# Mutations in an antibody Fv directed at ribosomal protein YlxQ

Target, ribosomal protein YlxQ from unclassified Candidatus Cloacimonadota: MGSEEKYSHIINLMQFARKAGKMVSGTDACLRDLRNNNLKLIIIAEDTSLKTVKRITDARNILESAVPIIRWGTQKELSSALGLPISGIFGIKDGQFAAKVLEYYSN

Starting Fv, numbered sequentially along each chain: VH: EVQLVESGGGLVQPGGSLRLSCAASGFSLSDAIIHWVRQAPGKGLEWVASIIPLVGTTYYADSVKGRFTISADTSKNTAYLQMNSLRAEDTAVYYCARDLPRIVDGNYFAYWGQGTLVTVSS VL: DIQMTQSPSSLSASVGDRVTITCRASQSIDIYLAWYQQKPGKAPKLLIYSASSLQSGVPSRFSGSRSGTDFTLTISSLQPEDFATYYCQQSVTGEPIKITFGQGTKVEIK

All structures and binding changes were predicted computationally, and none was measured in the laboratory.

## Heavy-chain Leu54 to Met and light-chain Thr93 to Ile

With heavy-chain Leu54 to Met and light-chain Thr93 to Ile, predicted binding appeared enhanced over the starting design. In CDR-H2, Leu54 had rested against target Leu13, whereas the longer, flexible Met also reached target His9, Phe16 and Tyr104. In CDR-L3, Ile93 met target Arg18, where Thr had lacked a stable partner. Hydrogen bonds also formed from heavy-chain Thr57 to target Gln96, and from heavy-chain Gly106 and Asn107 to target Lys19. Broader nonpolar contact probably helped, although neither mutation was tested alone. This mutant became the parent.

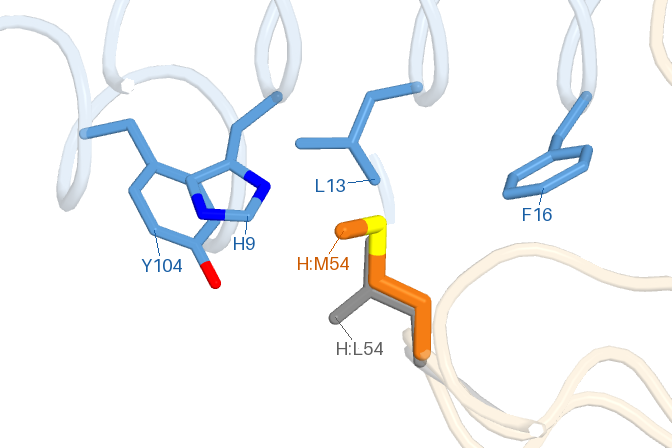
Heavy-chain Leu54 to Met, with the old side chain in gray, the new one in orange, and target His9, Leu13, Phe16 and Tyr104 in blue. These views use one predicted model apiece and draw its polar contacts as dashes; some don't hold up in repeat predictions, and the text doesn't count them.

## Heavy-chain Ile33 to Thr and Ile52 to Leu

Per the model, binding after heavy-chain Ile33 to Thr and Ile52 to Leu moved sharply downward relative to the parent. Ile33 in CDR-H1 had lain against target Phe16 and Lys19, and Ile52 in CDR-H2 against the same Phe16. The mutant could not be placed reliably, leaving its contacts unknown. A smaller, polar Thr and a differently branched Leu may have fitted the aromatic ring poorly. The parent was retained.

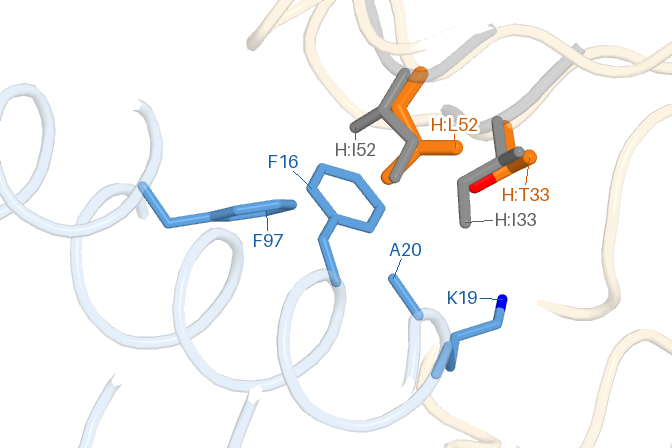
Heavy-chain Ile33 to Thr and Ile52 to Leu, with target Phe16, Lys19, Ala20 and Phe97.

## Heavy-chain Ile52 to Trp

Under heavy-chain Ile52 to Trp, the interface was predicted to become much weaker. Ile52 had contacted target Phe16, but no dependable binding arrangement emerged with Trp. The bulky indole was plausibly too large for a space suited to a compact aliphatic residue. The mutation was discarded.

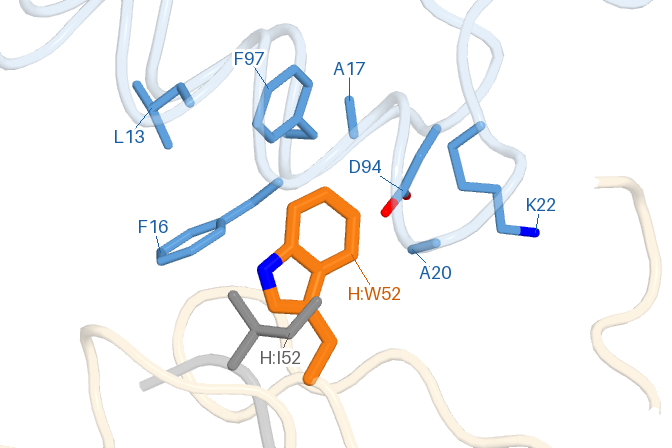
Heavy-chain Ile52 to Trp, with target residues including Leu13, Phe16, Ala20 and Phe97.

## Heavy-chain Thr57 to Val and Leu100 to Asp

The computed outcome of heavy-chain Thr57 to Val with Leu100 to Asp was a more stable complex. In CDR-H2, Val57 replaced the threonine's hydrogen bond to target Gln96 with van der Waals contact. In CDR-H3, Asp100 kept the hydrogen bond that Leu had made to target Lys19, a backbone interaction requiring no particular side chain. Heavy-chain Pro101 gained contact with target Phe16, while heavy-chain Val104 lost its packing against target Arg18. An added negative charge may have suited this basic stretch of the target, but the mutations' contributions were not separated. Both were carried forward.

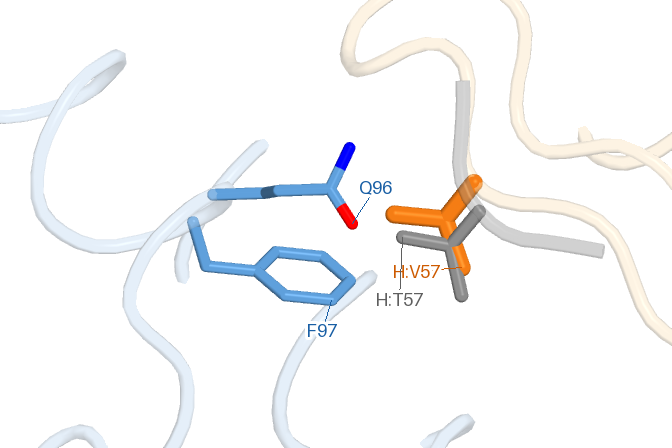
Heavy-chain Thr57 to Val, with target Gln96 and Phe97.

## Heavy-chain Met54 to Gly

In our computational screen, heavy-chain Met54 to Gly was predicted to weaken binding. Met54 had covered target His9, Leu13 and Phe16, whereas Gly only grazed target Lys100. Removing the side chain presumably left this largely hydrophobic helical surface exposed. Met54 was retained.

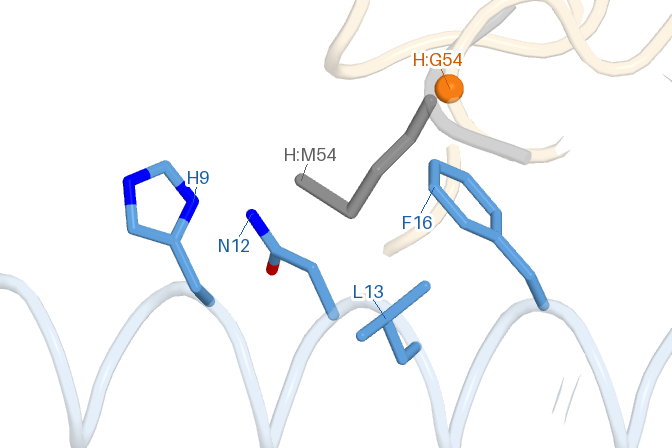
Heavy-chain Met54 to Gly, with target His9, Asn12, Leu13 and Phe16.

## Heavy-chain Ser30 to Gly and light-chain Glu95 to Trp

The mutant combining heavy-chain Ser30 to Gly and light-chain Glu95 to Trp was expected to bind far less tightly than the parent. Glu95 in CDR-L3 had lain alongside target Lys22 and formed a salt bridge with it, while the neutral Trp only brushed target Ala20 and Gly21. Position 30 in CDR-H1 stayed in marginal contact with target Phe16, and heavy-chain Met54 lost contact with target His9. The missing charge pair was the likeliest cause, though an effect of Gly30 could not be excluded. Neither mutation was kept.

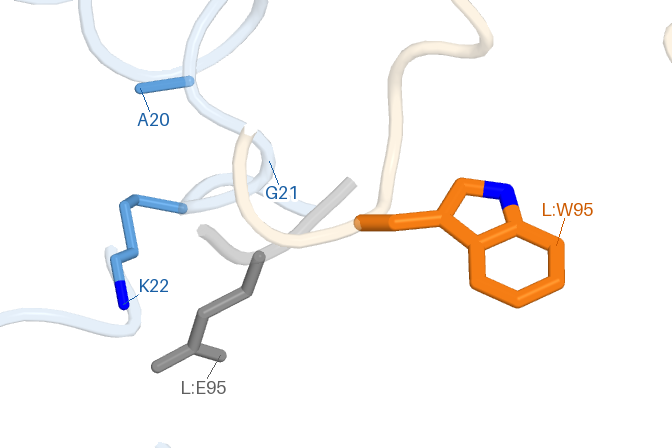
Light-chain Glu95 to Trp, with target Ala20, Gly21 and Lys22.

## Heavy-chain Asp31 to Gln and Ala32 to Ser

In the presence of heavy-chain Asp31 to Gln and Ala32 to Ser, modelled binding appeared enhanced. Both CDR-H1 positions remained peripheral. Gln31 kept the faint contacts of Asp with target Asn12 and Phe16 and added another with target Ser8, while Ser32, like Ala, just reached target Phe16. Light-chain Ile93 lost contact with target Arg18. These changes did not clearly explain the gain. The mutant became the parent.

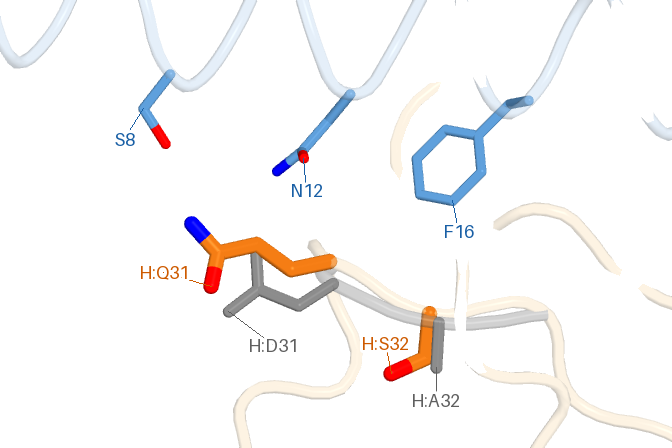
Heavy-chain Asp31 to Gln and Ala32 to Ser, with target Ser8, Asn12 and Phe16.

## Heavy-chain Asp105 to Gly

After heavy-chain Asp105 to Gly, binding in the model fell far below that of the parent. Asp105 in CDR-H3 had formed a salt bridge with target Arg18, and Gly made no persistent contact. Other contacts shifted, with heavy-chain Val104, for example, leaving target Gln15 and meeting target Gly83. Loss of the carboxylate, perhaps compounded by a more flexible loop, probably accounted for the drop. Asp105 was retained.

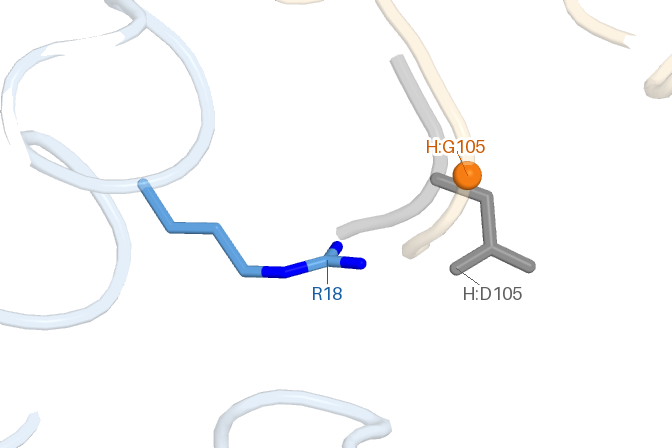
Heavy-chain Asp105 to Gly, with target Arg18.

## Heavy-chain Ile33 to Gln and Ile52 to Leu

Under heavy-chain Ile33 to Gln and Ile52 to Leu, the predicted interface became much weaker. Leu52 preserved the isoleucine's contacts with target Phe16 and Phe97, while Gln33 kept target Phe16 but lost Lys19. Heavy-chain Met54 also lost target Phe16, and heavy-chain Gly106 its hydrogen bond to target Lys19. New contacts from heavy-chain Gln31 and light-chain Ile93 evidently did not compensate. Both mutants with a polar heavy-chain residue 33 also carried Leu52, so either change could have been responsible. The parent was unchanged.

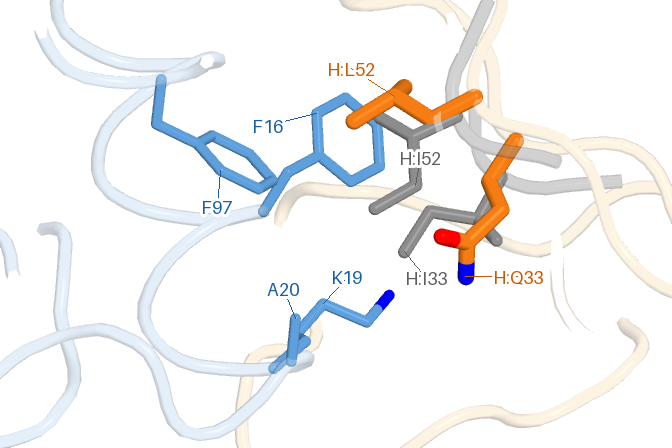
Heavy-chain Ile33 to Gln and Ile52 to Leu, with target Phe16, Lys19, Ala20 and Phe97.

## Heavy-chain Val55 to Leu and Asn107 to Asp

The predicted outcome of heavy-chain Val55 to Leu with Asn107 to Asp was a strongly destabilized complex. Val55 in CDR-H2 had sat against target Gln96 and Phe97, and Asn107 in CDR-H3 had hydrogen-bonded to the backbone of target Lys19. The mutant's orientation was too uncertain to assign contacts. Leu may have crowded its site, or Asp, lacking the amide's hydrogen-bond donor, may have failed to engage the target backbone. Both were discarded.

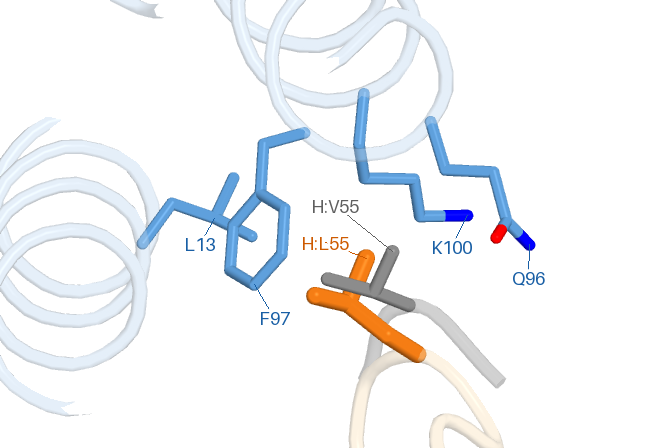
Heavy-chain Val55 to Leu, with target Leu13, Gln96, Phe97 and Lys100.

## Light-chain Ile97 to Glu

In the screen, light-chain Ile97 to Glu was predicted to weaken binding greatly. Ile97 in CDR-L3 had abutted target Ala20, whereas Glu found no lasting partner. An alanine methyl group offers nothing to offset the cost of stripping water from a carboxylate, which probably explained the loss. Ile97 was retained.

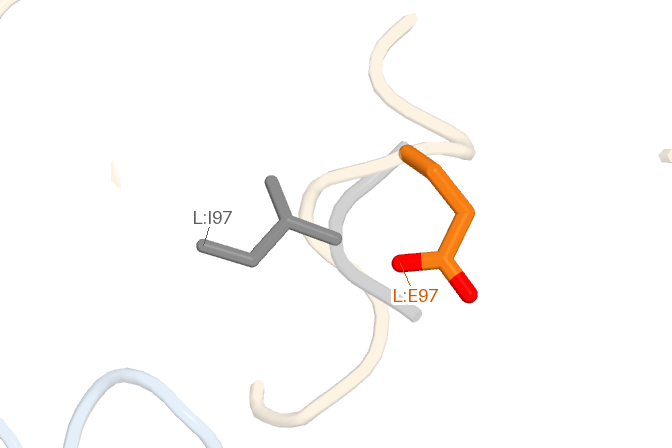
Light-chain Ile97 to Glu, with the parent superimposed on the mutant's pose and no target residue close enough to be drawn.

## Heavy-chain Ile103 to Asn and light-chain Ile97 to Phe

The mutant carrying heavy-chain Ile103 to Asn and light-chain Ile97 to Phe was expected to bind less tightly than the parent. Asn103 in CDR-H3 kept the backbone hydrogen bond to target Lys19, and light-chain Phe97 still met target Ala20. Heavy-chain Val104 exchanged target Gln15 for Gly83, heavy-chain Asn107 gained a hydrogen bond to target Lys19, and light-chain Ile93 regained target Arg18. The contacts gave no clear reason for the decline. Neither mutation was kept.

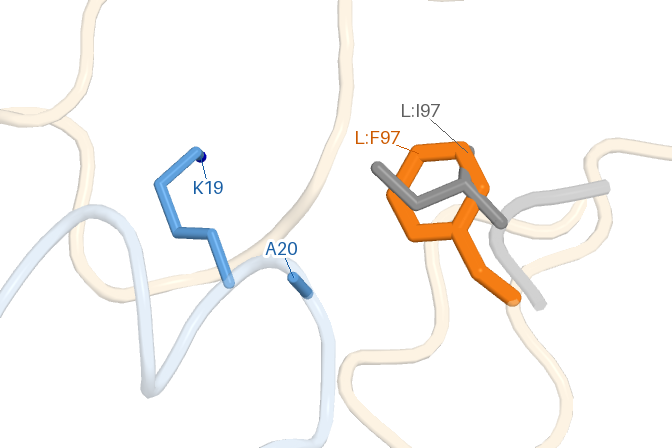
Light-chain Ile97 to Phe, with target Lys19 and Ala20.

## Heavy-chain Val55 to Tyr and Gly106 to Asp

With heavy-chain Val55 to Tyr and Gly106 to Asp, computed binding appeared greatly diminished. Where Val55 had contacted target Gln96 and Phe97, Tyr lay across target His9, Asn12, Leu13, Phe16 and Tyr104, hydrogen-bonding to His9. It may have competed with heavy-chain Met54, which lost target Leu13. In CDR-H3, Asp106 only skimmed target Lys19, without the glycine's backbone hydrogen bond, and Val104 lost its backbone bond to target Arg18, suggesting a distorted loop. The parent was retained.

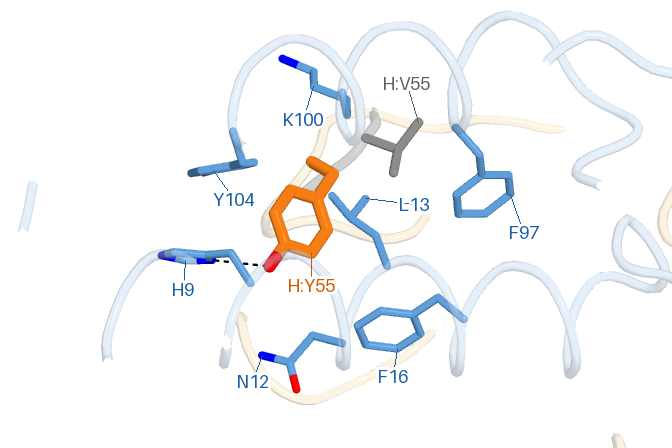
Heavy-chain Val55 to Tyr, with target residues including His9, Leu13, Phe16, Phe97 and Tyr104.

## Heavy-chain Met54 to Ser and Pro101 to Gly

Per the model, heavy-chain Met54 to Ser with Pro101 to Gly moved binding steeply downward. Met54 had spanned target His9, Leu13 and Phe16, and Pro101 had lightly touched target Gln15 and Phe16. No trustworthy complex was obtained for the mutant. Ser54, like Gly earlier, was probably too short to cover that surface, and losing the rigid proline may also have loosened CDR-H3. Both were discarded.

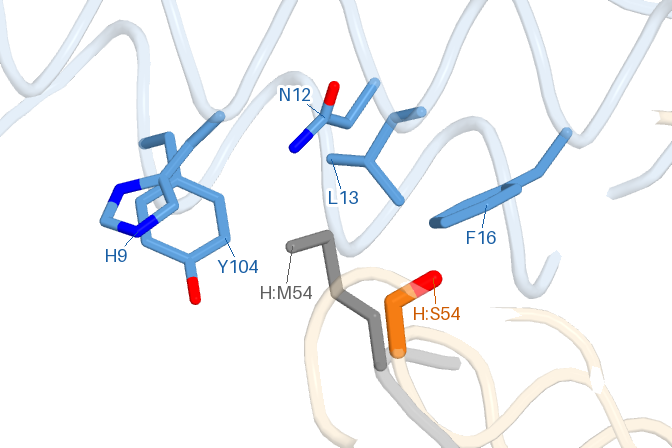
Heavy-chain Met54 to Ser, superimposed on the parent's pose, with target His9, Asn12, Leu13, Phe16 and Tyr104.

## Heavy-chain Ser30 to Leu

Under heavy-chain Ser30 to Leu, the interface was predicted to become stronger. Ser30 had only grazed target Phe16, and Leu added similarly faint contact with target His9. The neighboring heavy-chain Gln31, however, gained hydrogen bonds to target Ser8 and Asn12. The benefit may therefore have been indirect, through the positioning of CDR-H1. The mutation was kept.

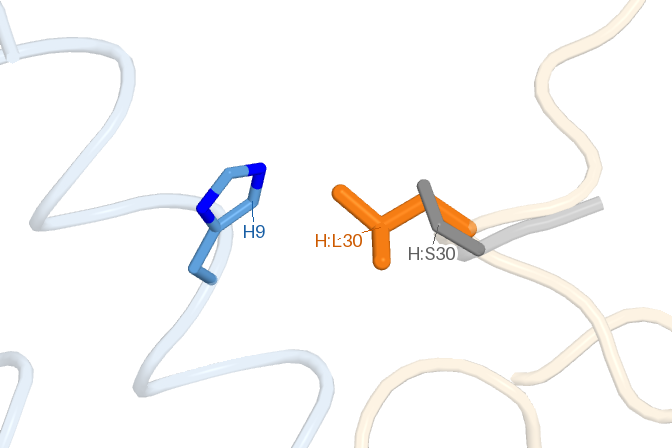
Heavy-chain Ser30 to Leu, with target His9.

## The resulting design and the preferences of YlxQ

The best design combined heavy-chain Ser30 to Leu, Asp31 to Gln, Ala32 to Ser, Leu54 to Met, Thr57 to Val and Leu100 to Asp with light-chain Thr93 to Ile. It was predicted to bind far better than the starting Fv, through a confidently modelled interface.

Final sequence: VH: EVQLVESGGGLVQPGGSLRLSCAASGFSLLQSIIHWVRQAPGKGLEWVASIIPMVGVTYYADSVKGRFTISADTSKNTAYLQMNSLRAEDTAVYYCARDDPRIVDGNYFAYWGQGTLVTVSS VL: DIQMTQSPSSLSASVGDRVTITCRASQSIDIYLAWYQQKPGKAPKLLIYSASSLQSGVPSRFSGSRSGTDFTLTISSLQPEDFATYYCQQSVIGEPIKITFGQGTKVEIK

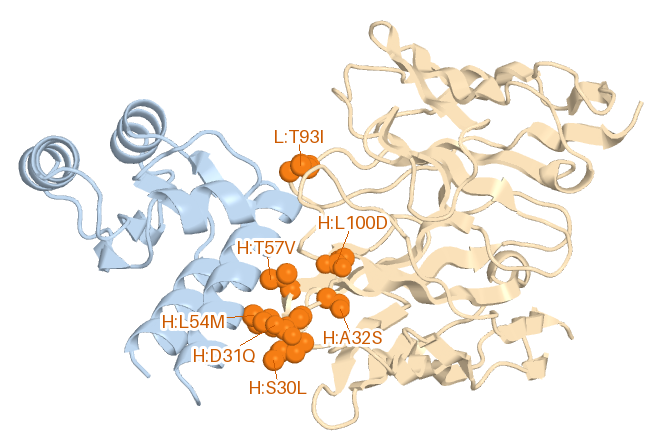
The whole final complex, with the target in pale blue, the Fv in pale orange and side chains that differ from the start as orange spheres.

The predictions favored well-fitted nonpolar side chains over target Leu13, Phe16 and Phe97. On the heavy chain, this meant a long, flexible Met at 54, Ile at 33 and 52, and compact Val at 55 and 57. At the edge of this patch, heavy-chain Gln31 supplied hydrogen bonds to target Ser8 and Asn12 when Leu30 lay beside it.

The target's basic residues called for acidic partners, with heavy-chain Asp105 facing target Arg18, heavy-chain Asp99 (never varied) facing target Lys19, and light-chain Glu95 facing target Lys22. CDR-H3 also held target Lys19 through Asn107 and the backbone of residues 100, 103 and 106. Amid these charges, target Ala20 was best matched by the aliphatic light-chain Ile97.

Single mutants argued against removing the side chain at heavy-chain 54 or 105, placing Trp at heavy-chain 52, or introducing an acid at light-chain 97. Paired mutations cautioned, less conclusively, against polar residues at heavy-chain 33, larger ones at 55, Asp at 106 or 107, and loss of light-chain Glu95. Overall, predicted binding was best when nonpolar coverage was extended while the salt bridges and CDR-H3 hydrogen bonds stayed intact.